# A helix–loop–helix minibinder against a DUF4367 protein

A tryptophan on one of the target's helices stands out in this binding site, with binder side chains gathered around its broad ring. The target is a DUF4367 domain-containing protein from Methanomicrobiales, and the binder has 66 residues.

Target sequence: MTCFIIISIGIAGCTSQAPSASTTSTIEPSEMILQTSEIPVNFTLVEKGDRNVSEMNEWALDHGWKKGYYAVYLNNDPGSLPGTVIEQSLSVYPTENITLIIPNTVNSWKNWTIEENNVNLTYEELTLPTIGDSSAALRVSNKTDSTQEYLITFVKKDVFQNIWTNGTATDYETAKQLAGIAAAKIK

Starting binder: SLEELLQRIERYIAIIERYKKRGEKMPNFFDPKRRIRIYERELEKVEAEFEEELEKDDDDDDDDDQ

In silico complex, binder last:
Amino acid sequence: MTCFIIISIGIAGCTSQAPSASTTSTIEPSEMILQTSEIPVNFTLVEKGDRNVSEMNEWALDHGWKKGYYAVYLNNDPGSLPGTVIEQSLSVYPTENITLIIPNTVNSWKNWTIEENNVNLTYEELTLPTIGDSSAALRVSNKTDSTQEYLITFVKKDVFQNIWTNGTATDYETAKQLAGIAAAKIK
Amino acid sequence: SLEELLQRIERYIAIIERYKKRGEKMPNFFDPKRRIRIYERELEKVEAEFEEELEKDDDDDDDDDQ
């Protein structure tokens, strides 16, 4: 099943009132964030809010970034390596630009990591069952402090979302579970 | 413990410095200024906790000795 065939013009696209808005979300990004009960017990919400247009680079603005939301959770459990973070970031784009986002995200993250030339960082692309309409998963391991970053990036309808984790208190299975829950909230 | 607090301080400093040096090149879908702000706020909390624990350890004879 190919999500991008649907976005061009739905079968009912002969009318201006077509109800098949399956390519656009019907709720606000702020309604799509993970709930506290869905986050591992040792994490607390430290910040959330609207993403501002001033935070977007030229690529996002050139491709019609509309609005977004974010939430950041932090695990400061003294019994583990401190500072493990879970970040959820959402953006809404025009449906005609959605197909460009995942390849751009993967390439940008890879290049940003590799161009640092840090021998203690290892970049890996991970196998992921598809989340949303299109998805990818990445890992960056830091040998210096034995931490890992996970990025699960996906699009569903007109929403681009990242689930990012960094530290020792999360693993790939947790990141995948969070991304699946988050994708289910996009309506 | 003082060791855990120190590790957290060092980690937050390293993360903040990475984003300060490389934030302009960071992919658009992350906001390095937001990450810096959040980690700096948490660093201040941990630094204060570390100083408080350091004063306790000056008075405490069972820190990591037996």

The structures and the effects of mutations all come from computer prediction, and none is measured.

The tryptophan is the target's W112, which meets the end of binder helix 1 and the following loop. Helix 2 lies across the target's strands. Each mutant is built on and compared with the reference, the best design so far. Mutations always refer to the binder.

## The loop and its flanking helices

The first mutant combines E4A in helix 1 with F29D in the loop, and its predicted effect is positive. F29 lies against the target's T105 and F160. Aspartate keeps the backbone hydrogen bond to target R51 and adds a salt bridge to it, along with hydrogen bonds to S91 and Y93. This partly polar pocket seems to suit a carboxylate. Position 4 only grazes the target either way, so D29 is the likelier cause, though it is not tested alone. Both mutations enter the reference.

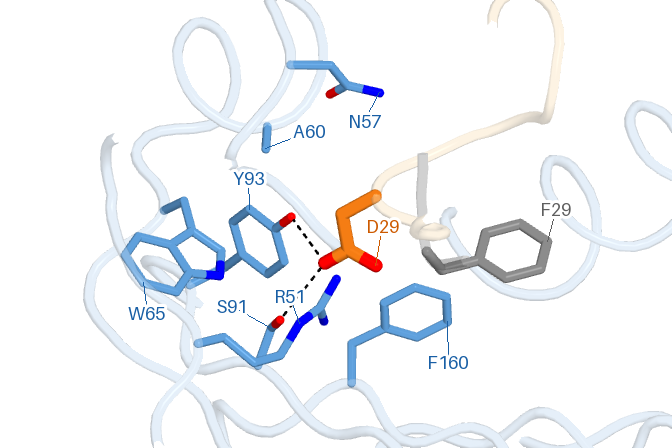
F29D near target R51, S91, Y93 and F160, with the old side chain gray, the new one orange and target residues blue. The close-ups each come from a single predicted structure, whose polar contacts are dashed; the text follows the consensus of the predictions, so the two can differ.

With A4R and R22L, both in helix 1, predicted binding is much weaker. R4 settles against target L81. Leucine at 22 touches W109 and W112 but gives up arginine's hydrogen bonding to W112 and salt bridge to E116. Binder M26 and P27 also leave W112, so a shifted loop may contribute.

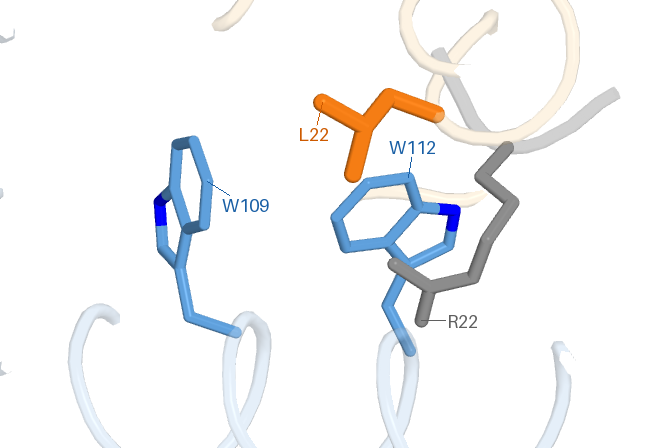
R22L beside target W109 and W112, with the old binder laid onto the new pose.

A mutant carrying M26Y, D31R, R35W and I38R is predicted to bind far more weakly. It cannot be placed reliably, so only the old contacts are informative. M26 rests on target W109 and W112, D31 sits near E55, R35 pairs with E87, and I38 covers V72. Losing a salt bridge while putting charge on a hydrophobic patch could be costly.

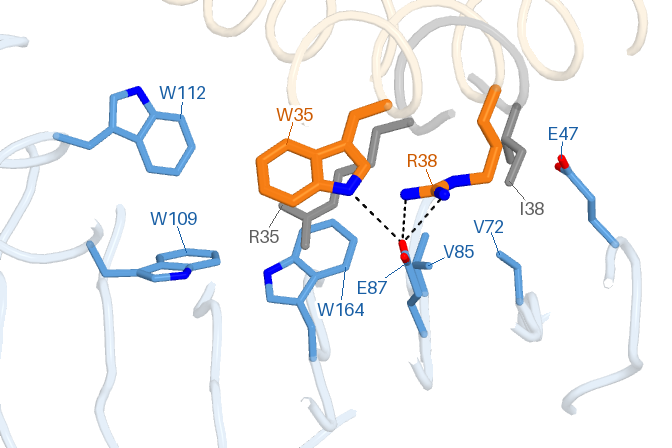
R35W and I38R with target E47, V72, E87 and W164.

The predicted effect of N28G with D29N is negative. Glycine gives up the contacts N28 makes with target W59, T105 and F160. N29 still hydrogen-bonds to R51 and Y93, but its neutral amide cannot form the salt bridge, and the bond to S91 goes too. Either mutation could be responsible.

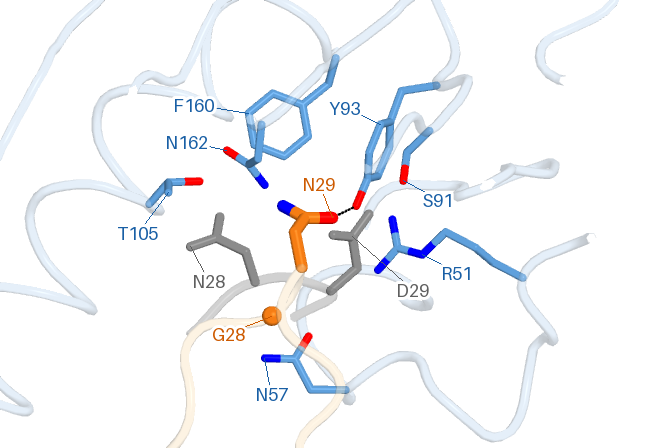
D29N and N28G among target R51, N57, S91, Y93 and T105.

Y12V and R22E leave predicted binding about the same, and the reference stands. V12 lies against target P82, which the tyrosine only brushes. E22 keeps the backbone hydrogen bond to W112, but loses the E116 salt bridge and sits near the like-charged E115. That a charge reversal is tolerated suggests this bridge is dispensable.

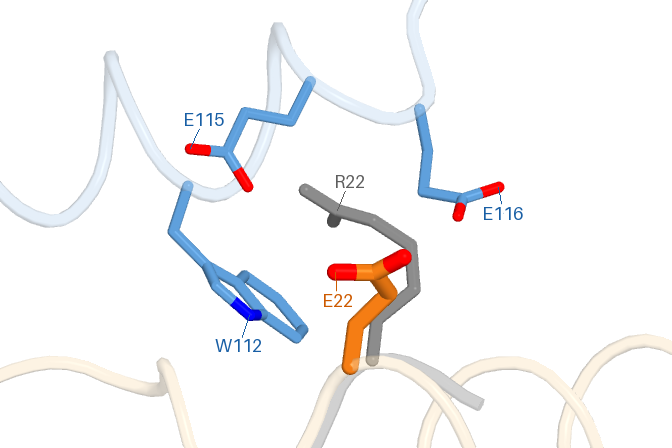
R22E near target W112, E115 and E116.

Pairing R22L with N28G gives weaker predicted binding. L22 touches target W112 without hydrogen bonding, and G28 holds N57 and N104 through its backbone alone. Binder M26 and P27 slip off W112, and D29 loses its backbone bond to R51, which hints at a less well seated loop.

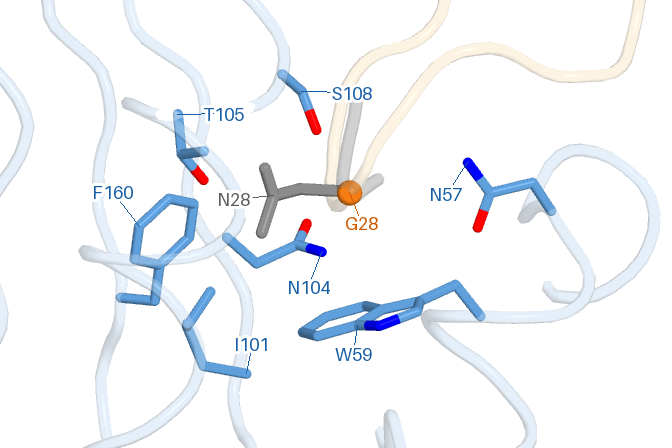
N28G with target N57, W59, N104 and T105.

For R22I with F30I, the predicted effect is strongly negative. I22 finds no lasting partner in place of target W112 and E116. F30 reaches W109, L151 and N162, whereas I30 keeps only W109. A smaller, branched side chain may fill this hollow poorly, although the loss at 22 clouds the comparison.

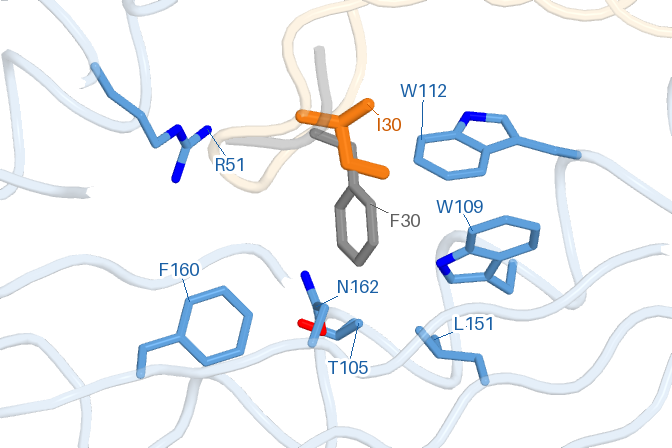
F30I among target W109, L151 and N162.

R11K, F30W, R35K and Y39R together have a roughly neutral predicted effect and are not kept. W30 spans target W109 and W164, consistent with room for a large aromatic ring, and K35 preserves the salt bridge to E87. K11 loses arginine's links to D145 and N166, while R39 trades contact with V85 for hydrogen bonds to G83 and N166. Gains and losses may cancel.

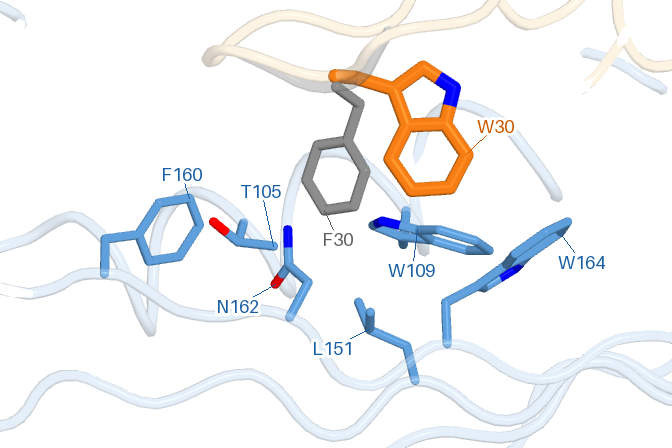
F30W with target W109, L151 and W164.

The mutant with R22V and N28G is predicted to bind more weakly. Valine touches target W112 but makes none of arginine's polar contacts, and glycine retains only the backbone bond to N57. Binder P27 leaves W109 and W112, and D29 again loses its backbone bond to R51. Changing both positions seems to unsettle the loop.

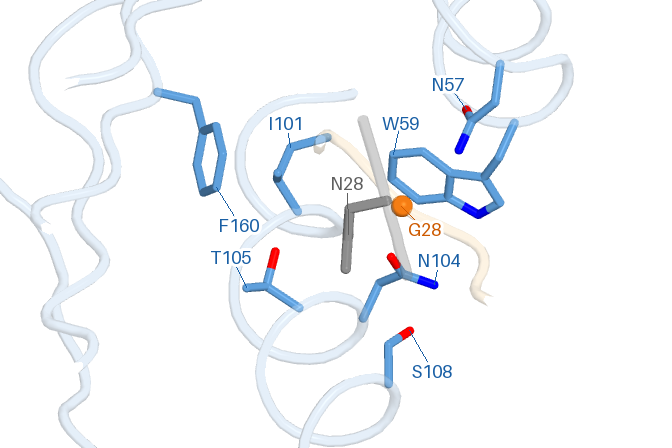
N28G near target N57, W59, T105 and F160.

## Helix 1 and the target's loops

The next mutant carries A4R, R8A, A14F and N28G, and predicted binding is stronger. R4 hydrogen-bonds to the backbone of target G79 and L81. A8 fits against L81 and P82, where the long arginine makes only glancing contacts. F14 reaches lightly toward E116, N118 and N142, and G28 keeps the bond to N57.

A closer fit of helix 1 is a plausible explanation. All four mutations are carried forward, including A4R and N28G, which also appear in weaker mutants: a combination's outcome is no verdict on each member.

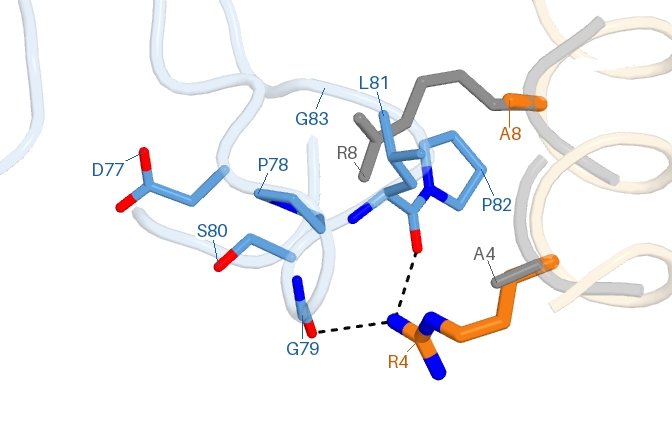
R8A and A4R along the target loop containing G79, L81 and P82.

R11S with I15N is predicted to bind more tightly. Serine replaces the salt bridge to target D145 with a hydrogen bond and stays against P82. Arginine's bonds to T147 and N166 disappear, but N15 now hydrogen-bonds to N166, which isoleucine hardly reaches. Short polar side chains appear to suit this stretch as a pair, and both join the reference.

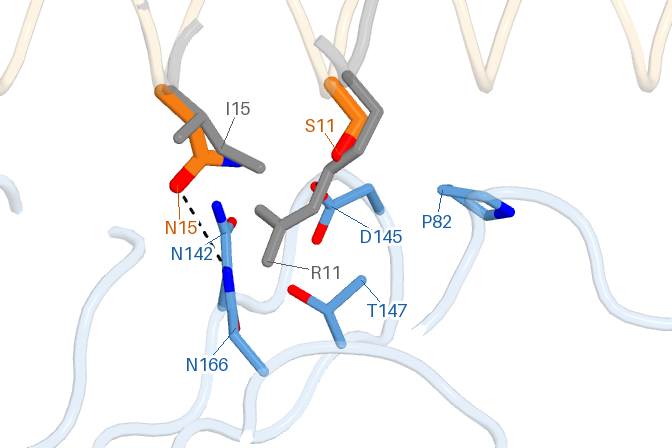
R11S and I15N with target P82, D145, T147 and N166.

## Helix 2, the loop and the target's strands

R18E, D29L, R34K and E42R make predicted binding far weaker, and no dependable bound structure emerges. In the reference, R18 pairs with target E116 and E149, D29 with R51, and R34 with E87, while E42 hydrogen-bonds to N76. Glutamate at 18 would face other acids, and leucine at 29 cannot satisfy the polar groups in its pocket. Both are plausible causes, but neither is isolated.

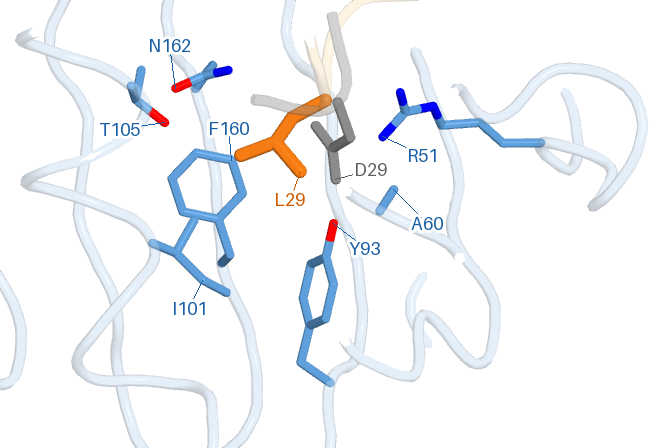
D29L near target R51, Y93 and F160.

L5Y with I38E has a large negative predicted effect. Y5 makes fuller contact with target L81 than leucine does. E38 still lies over V72, but brings a negative charge close to E47 and E87. Repulsion is the likely problem, and the binder's N15–N166 hydrogen bond and R18–E116 salt bridge to the target are lost as well.

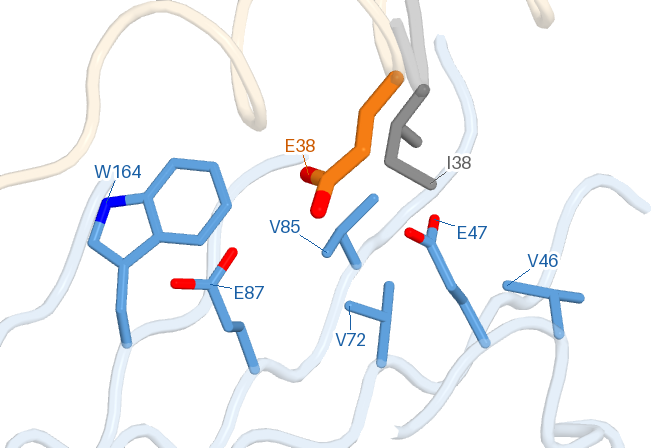
I38E among target E47, V72 and E87.

Predicted binding is weaker with G28Y and R37E. Tyrosine keeps the backbone bond to target N57 and adds contact with W59, I101 and N104, but binder P27 leaves W112 and F30 leaves L151. E37 loses arginine's salt bridge to E47. The lost charge pair, a crowded loop or both may outweigh the added surface.

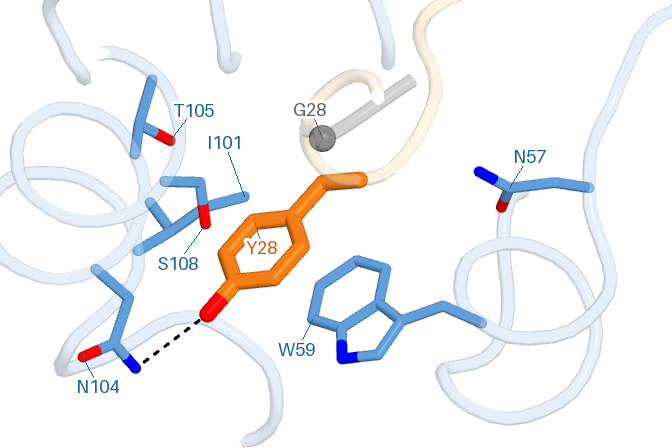
G28Y with target N57, W59, I101 and N104.

R22L with P27K leaves predicted binding essentially unchanged and is not adopted. L22 rests on target W109 and W112, covering rings that P27 touches in the reference, while K27 lies against W59 and bonds to S108 through its backbone. Leucine at 22 is therefore tolerable in this setting, and the contacts do not fully explain why the earlier R22L mutants differ.

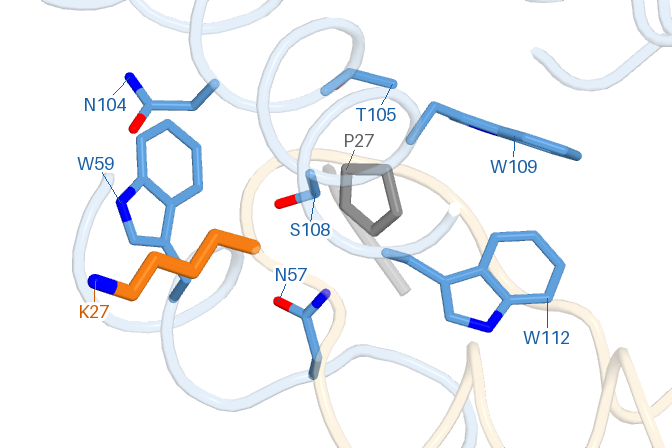
P27K near target W59, S108, W109 and W112.

The mutant with R35T and R41K is predicted to bind more weakly. T35 stays against target W164 but loses the salt bridge to E87. K41, though still positive, does not maintain arginine's pairing with E47. Helix 2 probably depends on reaching these acids.

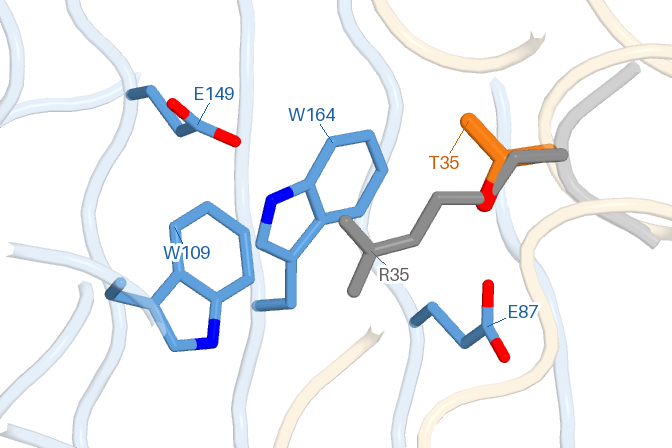
R35T with target E87 and W164.

## The whole interface

The best design is the reference established by R11S and I15N. It differs from the start by E4R, R8A, R11S, A14F, I15N, N28G and F29D, and is predicted to bind far more tightly, with a confidently modelled interface.

Final binder: SLERLLQAIESYIFNIERYKKRGEKMPGDFDPKRRIRIYERELEKVEAEFEEELEKDDDDDDDDDQ

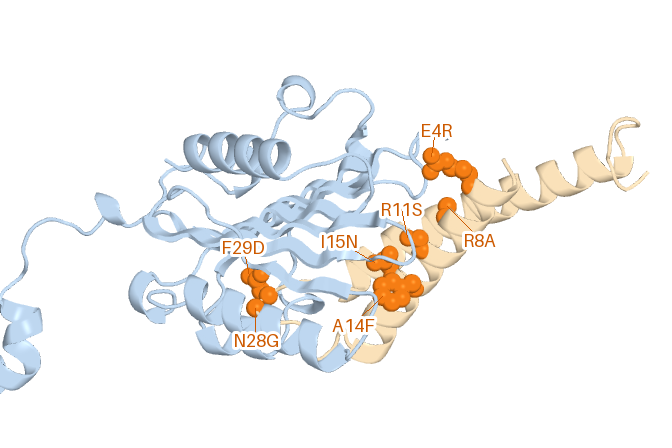
The final complex, with the target pale blue, the binder pale orange and side chains that differ from the start as orange spheres.

In the binder's loop, the predictions favor aspartate at 29, facing target R51, S91 and Y93, and an aromatic ring at 30 against W109. M26 and P27 cover W109 and W112 in the best design. Position 22 tolerates several side chains in some settings, although no mutant replacing its arginine improves on the reference.

Along helix 1, the predictions favor a small residue at 8 against target L81 and P82, short polar residues at 11 and 15 for D145 and N166, and arginine at 18 for E116 and E149. On helix 2 they favor positive side chains at 34, 35, 37 and 41, long enough to reach E87 and E47, with a hydrophobic residue at 38 over V72.

Because every mutant combines changes, these preferences remain inferences. The predictions argue most against acids facing the target's glutamates at binder positions 18, 37 and 38, against removing the charge at 29 or 35, and against shrinking the ring at 30.